Target, a SAV-6107-like HEPN domain-containing protein from unclassified Chloroflexota: MRDLADAEVAGLSPDRRFLIAYEAALTLATVPLFCAGYETHGAGHHWVTFQLLPHFMGEAISEVATYFESCRTKRNVGTYDRGGEISETEAGELTAEVSDFKTQVENWLRAVHPEYT

Starting nanobody: QVQLVESGGSLVQPGGSLRLSCAASGRTYDIASIGWFRQAPGKEREFVAAIRWTGRRTNYADSAKGRFTLSRDNTKNTVYLQMNSLKPDDTAVYYCAASPTWRVTPDEEKYKYWGQGTQVTVSS

Predicted starting complex, target first:
């Protein structure tokens, strides 16, 4: 979404690109919650856990949900102000996986909730 | 459940090309990846290539690299296997299979749903 595009445009550090991609993943993860009737307005997406994704979207998302959860841990370590903890490869991998996750959410919406597509 | 239907298998001369299709229906949101496998007479089924349902990731067996290309049409729930430079050794029944694993794996034990197969014959 827009956060992913911002990461690509500005030539940001790997740490910053990782953070932007991670926040995009959180925003996308609110989609199944919203479709299930949860209120996601305001600060709701901050408590979103990727562990909920398989419950709403099925087993096919389980491995990527686990991967995003590991990224949450690494993002939290980065907030202790030790810049340079994220490699170019790690930032690029998360960015690519979030792009794939967006596509899978869209495929899921098309199949399960076509009224939102 | 997920249903898979292969099509496009045919008789072709060596050096020719074919495009196989794998059309998915049913609970397609349960698909994380699609694989192609093939079985020649008297041989064990072997991995050919696989693609993530989103279309971004692929995995090719050594025998397929450089000759076969996977693609996906998100609007039709269909995966294509473009096979170029076909050889007699490519003669087999080709099966598509669907897996809930996000990793694009050659391990056929990870594939839960299987199509009926389509015959590809490469002969003079």

Every structure and outcome described here was predicted by computer rather than measured.

The first step was R56S in the binder's CDR2 (numbering is sequential along each chain). R56 lay against target D100 and formed a salt bridge with it. The mutant was predicted to bind far worse than the starting design, which remained the incumbent, or best design so far. The model could not place it reliably, possibly because a short, neutral serine cannot replace that charge pair.

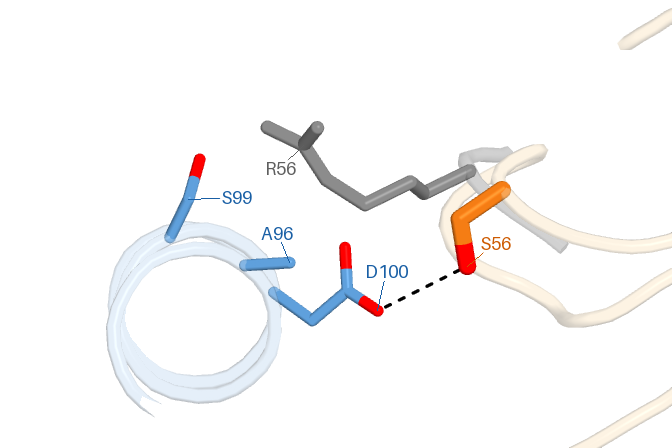
Binder mutation R56S with target A96, S99 and D100; the old side chain is gray, the new one orange and target residues blue. The close-ups each come from a single predicted structure, whose polar contacts are dashed; some don't hold up in repeat predictions, and the text doesn't count them.

Step two, R52G, removed a CDR2 side chain that formed salt bridges with target E97 and D100. It came out far behind in the prediction, with no dependable binding geometry. Losing a positive charge shared between two carboxylates was the likely cause, though glycine may also have loosened the loop.

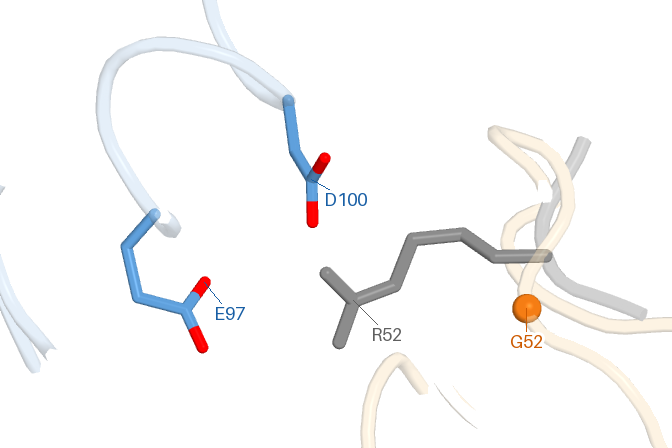
Binder mutation R52G with target E97 and D100.

Next came Y29L+P100R+T101S. Y29 in CDR1 rested on target W108, A111 and V112, while in CDR3, P100 met target E59 and T101 grazed target E63. By the model, this variant was much less likely to bind. Its placement was uncertain, and the loss could not be assigned to any one mutation.

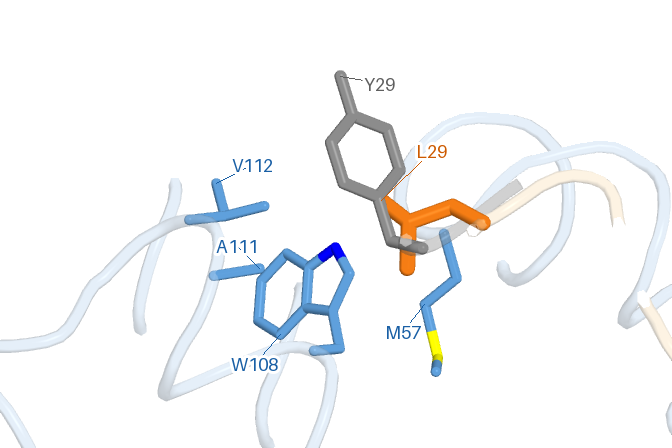
Binder mutation Y29L with target M57, W108, A111 and V112.

Step four tried P100I alone, replacing the proline that sat against target E59. It was predicted to improve binding and became the incumbent. I100 rested on target A60, and binder R56 gained a hydrogen bond to target S99. A branched hydrocarbon plausibly suited the alanine's methyl group, and removing proline may have let the backbone adjust.

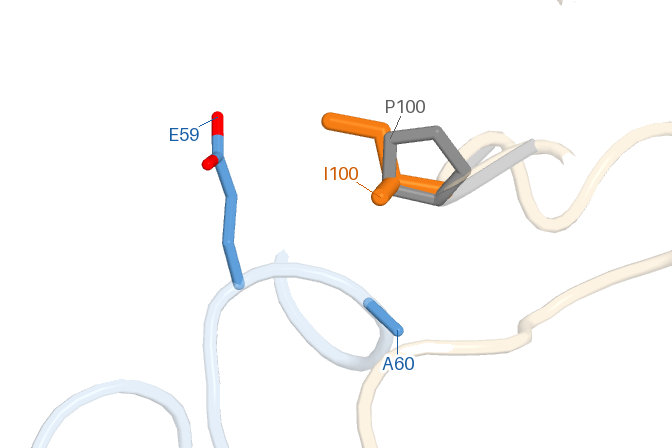
Binder mutation P100I with target E59 and A60.

On that background came Y29Q+I31S+R57K. Y29 touched target W108 and V112, the backbone of I31 hydrogen-bonded to target Q104, and R57 formed a salt bridge with target E97. The combination was predicted to bind far worse, and no trustworthy complex emerged. Making two CDR1 side chains more polar may have cost hydrophobic packing, but lysine's shorter reach could also have mattered.

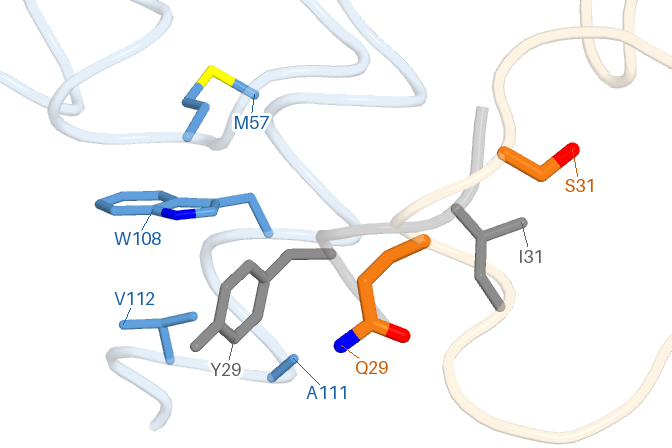
Binder mutations Y29Q+I31S with target M57, W108, A111 and V112.

Step six, T54S, took a methyl group from a CDR2 threonine that hydrogen-bonded to target D100 and nestled among target D100, T103 and Q104. The prediction put it far behind the incumbent and left its position unresolved. Since serine keeps the hydroxyl, the methyl probably filled space or held that hydroxyl in a useful orientation.

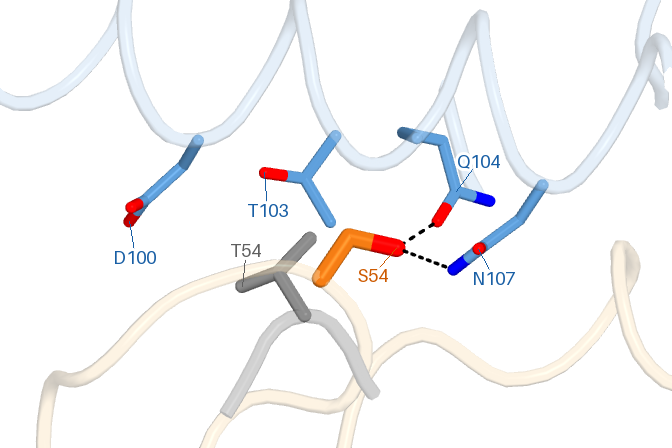
Binder mutation T54S with target D100, T103, Q104 and N107.

D30A+I31V+R57S followed, altering residues that respectively brushed target A60, made a backbone hydrogen bond to target Q104 and paired with target E97. Together the mutations were predicted to impair binding severely. No reliable contacts could be read, so the removal of the arginine's charge was only one candidate explanation.

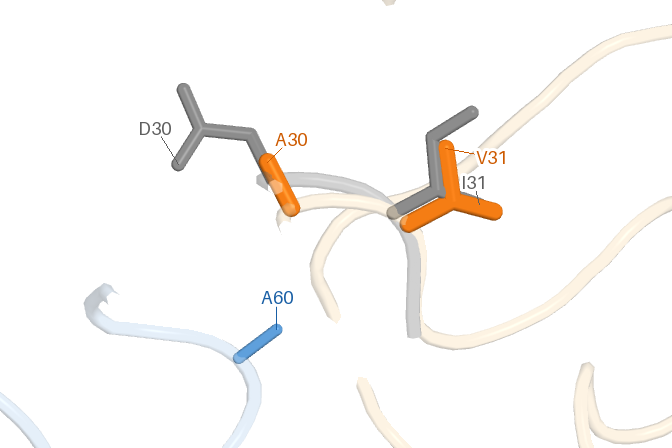
Binder mutations D30A+I31V with target A60.

Step eight was W53F, at a CDR2 residue in only light contact with target Q104 and N107. The mutant was much less likely to bind, by the model. F53 just reached target N107. Binder Y29 and R52 gained contacts, but binder T54 lost its hydrogen bond and packing with target D100, and binder R56 lost its bond to target S99. The smaller ring may have shifted the loop, although these contacts alone did not explain so large a drop.

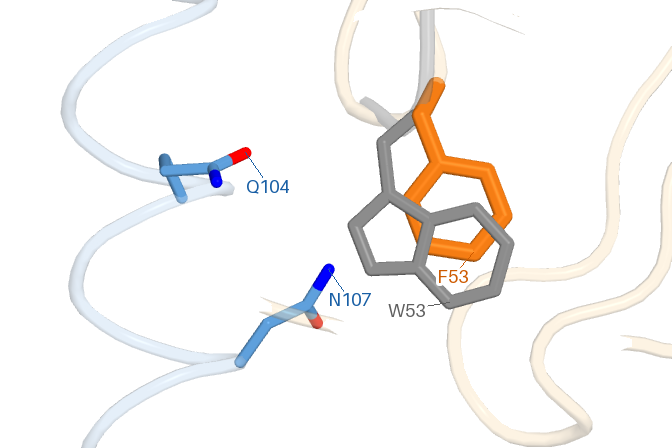
Binder mutation W53F with target Q104 and N107.

Step nine combined I31M+W53H+R56Y. I31 bonded through its backbone to target Q104, W53 skimmed target Q104 and N107, and R56 engaged target S99 and D100. This variant came out far behind in the prediction. It had no well-defined placement, and the effects of losing a charge and reshaping two other side chains could not be separated.

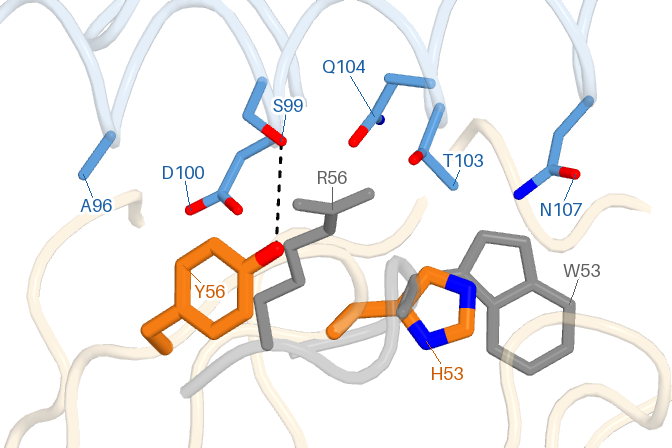
Binder mutations W53H+R56Y with target A96, S99, D100, T103, Q104 and N107.

T28D then put a negative charge on a CDR1 position that had made only glancing contact with target A111. It was predicted to bind far worse, and the model settled on no clear arrangement. The old contact did not explain this; repulsion from an acidic target or a change in loop shape might.

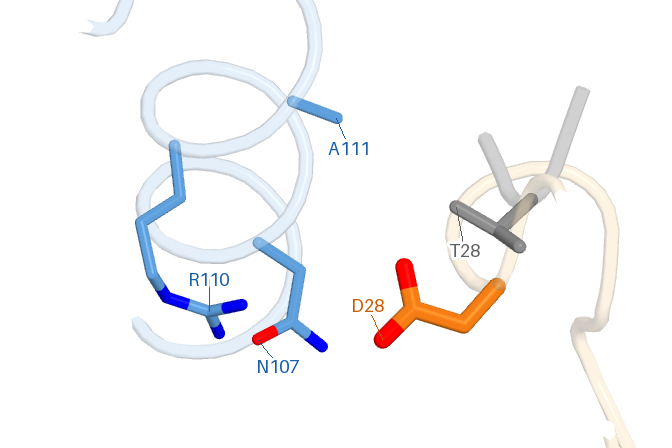
Binder mutation T28D with target N107, R110 and A111.

Step eleven was W102N in CDR3. The tryptophan lay against target E63, V64, D100 and Q104, hydrogen-bonded to target E97, and made a backbone hydrogen bond to target E63. The mutation was predicted to impair binding greatly, leaving no credible complex. Asparagine can donate a hydrogen bond, but presumably could not match the indole's reach or broad surface.

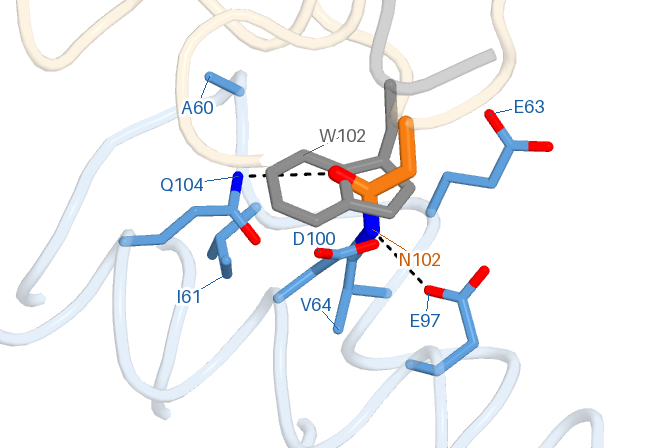
Binder mutation W102N with target A60, I61, E63, V64, E97, D100 and Q104.

Step twelve, I31L, swapped one isomer for another at the CDR1 residue whose backbone bonded to target Q104. By the model, binding became far less likely, and the binder could not be positioned with confidence. Leucine offers the same backbone atoms, so isoleucine's particular shape may have supported the loop from within.

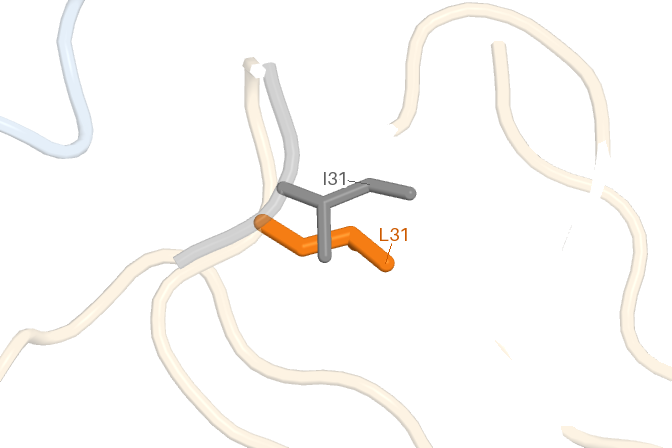
Binder mutation I31L, with no target residue close enough to be drawn.

Next was R103K, at a CDR3 residue that hydrogen-bonded through its backbone to target E63. It came out about level in the prediction, and the incumbent was kept. K103 only grazed target E63. Binder W53 gained packing against target N107, while binder A32 and R56 lost contacts with target A60 and S99, respectively. The arginine side chain itself apparently contributed little that lysine could not.

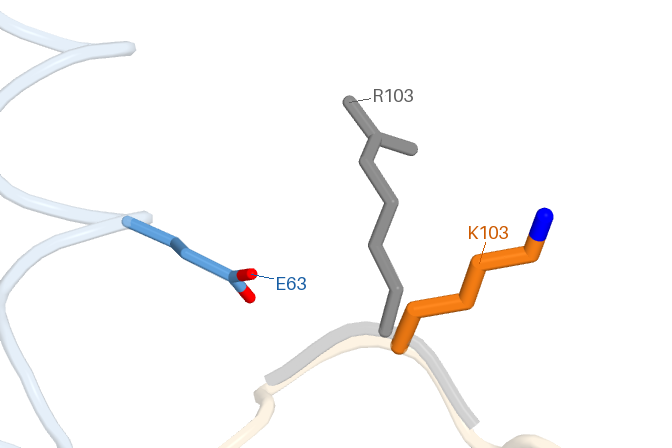
Binder mutation R103K with target E63.

Step fourteen, R57D, reversed the charge of the CDR2 residue paired with target E97. The mutant was predicted to bind far worse. D57 found no lasting partner, and although binder R56 picked up a salt bridge to target E97, binder I31, A32 and T54 each lost a contact. An aspartate facing acidic residues was probably repelled, disturbing the wider fit.

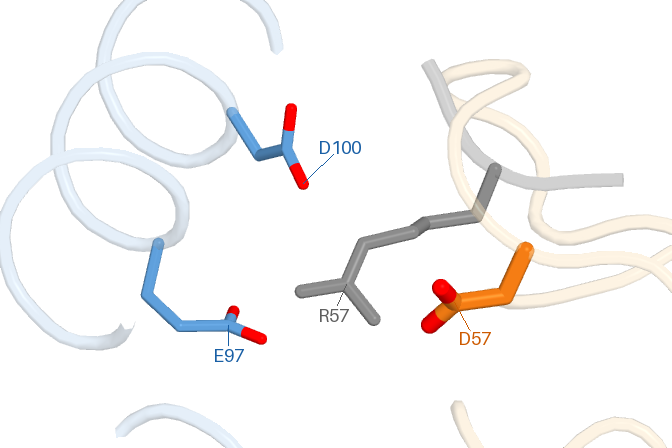
Binder mutation R57D with target E97 and D100.

Y29W then enlarged the CDR1 ring resting on target W108 and V112. It came out ahead in the prediction and joined P100I in the incumbent. W29 kept the same partners, binder D30 gained a hydrogen bond to the backbone of target E59, and binder R56 lost its bond to target S99. The broader indole likely covered this hydrophobic patch more fully.

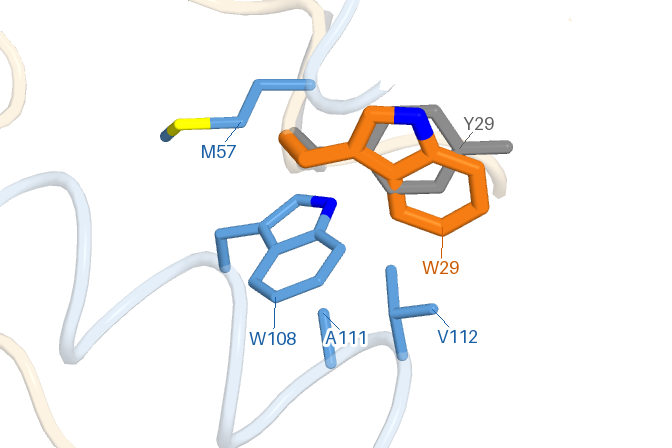
Binder mutation Y29W with target M57, W108, A111 and V112.

Step sixteen was W53Y+T101S+R103Y. W53 lightly touched target Q104 and N107, T101 brushed target E63, and R103 bonded to that glutamate through its backbone. The variant was predicted to bind better, and all three mutations were carried forward. Y53 had no persistent contact and S101 remained marginal, while Y103 kept the backbone bond and also leaned on target E63. Binder W29 and D30 gained hydrogen bonds, and binder R52 gained packing against target D100 as binder T54 and R56 lost contacts there. The added ring at 103 may have helped, but no mutation was tested alone.

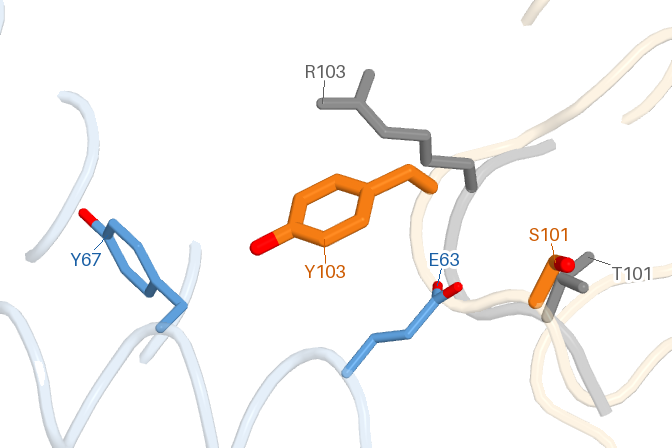
Binder mutations T101S+R103Y with target E63 and Y67.

Step seventeen, R52H, replaced the arginine that bridged target E97 and D100 and now also lay against the latter. It fell far behind the incumbent in the prediction. H52 only skimmed target D100 and Q104. Binder R57 gained a salt bridge to target D100, but binder A32, N74 and Y103 lost contacts. Shorter and mostly neutral, histidine presumably could no more span the two acids than glycine could.

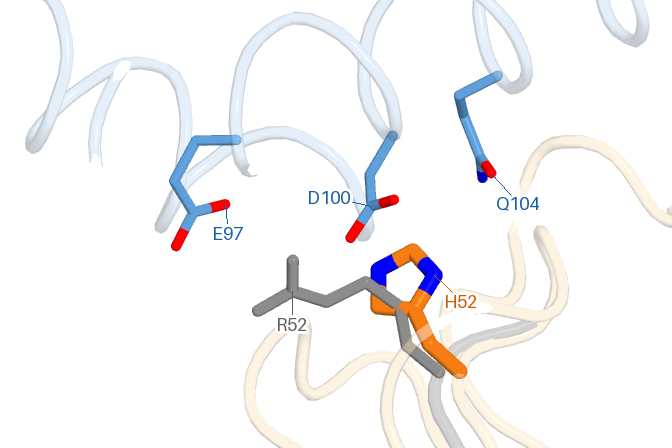
Binder mutation R52H with target E97, D100 and Q104.

Step eighteen tried I31V+R52Q+R56Q. I31 held its backbone bond to target Q104, R52 paired with target E97 and D100, and R56 by now scarcely reached target D100. The model found this variant much less likely to bind and gave it no reliable placement. Neutralizing binder position 52 was a plausible cause, given the earlier steps, but was not isolated here.

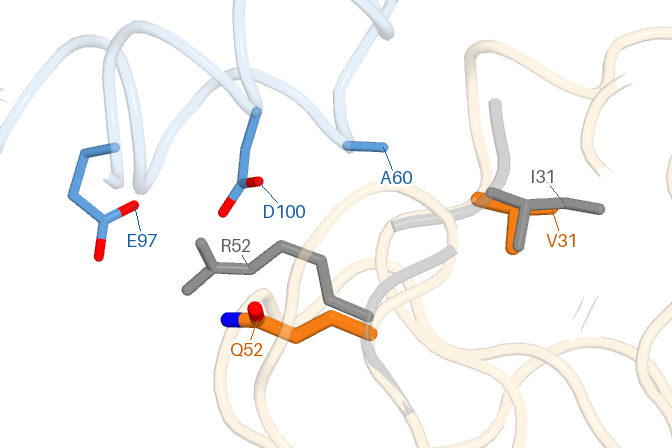
Binder mutations I31V+R52Q with target A60, E97 and D100.

The best design was the incumbent from step sixteen, Y29W+W53Y+P100I+T101S+R103Y, which was predicted to bind far better than the start and had a confidently modelled interface.

Its sequence: QVQLVESGGSLVQPGGSLRLSCAASGRTWDIASIGWFRQAPGKEREFVAAIRYTGRRTNYADSAKGRFTLSRDNTKNTVYLQMNSLKPDDTAVYYCAASISWYVTPDEEKYKYWGQGTQVTVSS

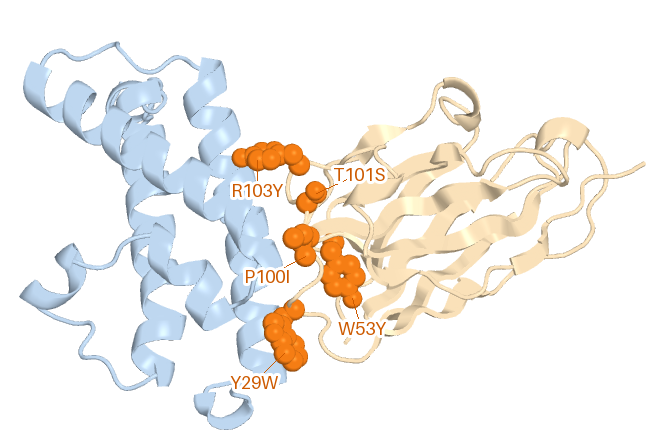
The whole final complex, with the target pale blue, the binder pale orange and side chains that differ from the start as orange spheres.

Against this target, the predictions favored arginines at binder positions 52 and 57, facing the acidic patch of target E97 and D100. They also favored large aromatics: binder W29 on target W108, A111 and V112, and binder W102 against target V64, F101 and Q104. Near target E59 and A60, isoleucine was preferred to proline at binder position 100. Binder position 103 was more tolerant, accepting lysine alone and tyrosine in combination, while position 53 accepted tyrosine in that combination but not phenylalanine alone.

The changes to avoid, by the model, were removing the CDR2 arginines (including R56, at least in the starting design), placing aspartate at binder position 28 or 57, and replacing binder W102 with a small polar residue. Even I31L and T54S were strongly disfavored, suggesting that those binder positions needed the exact branched shapes of isoleucine and threonine.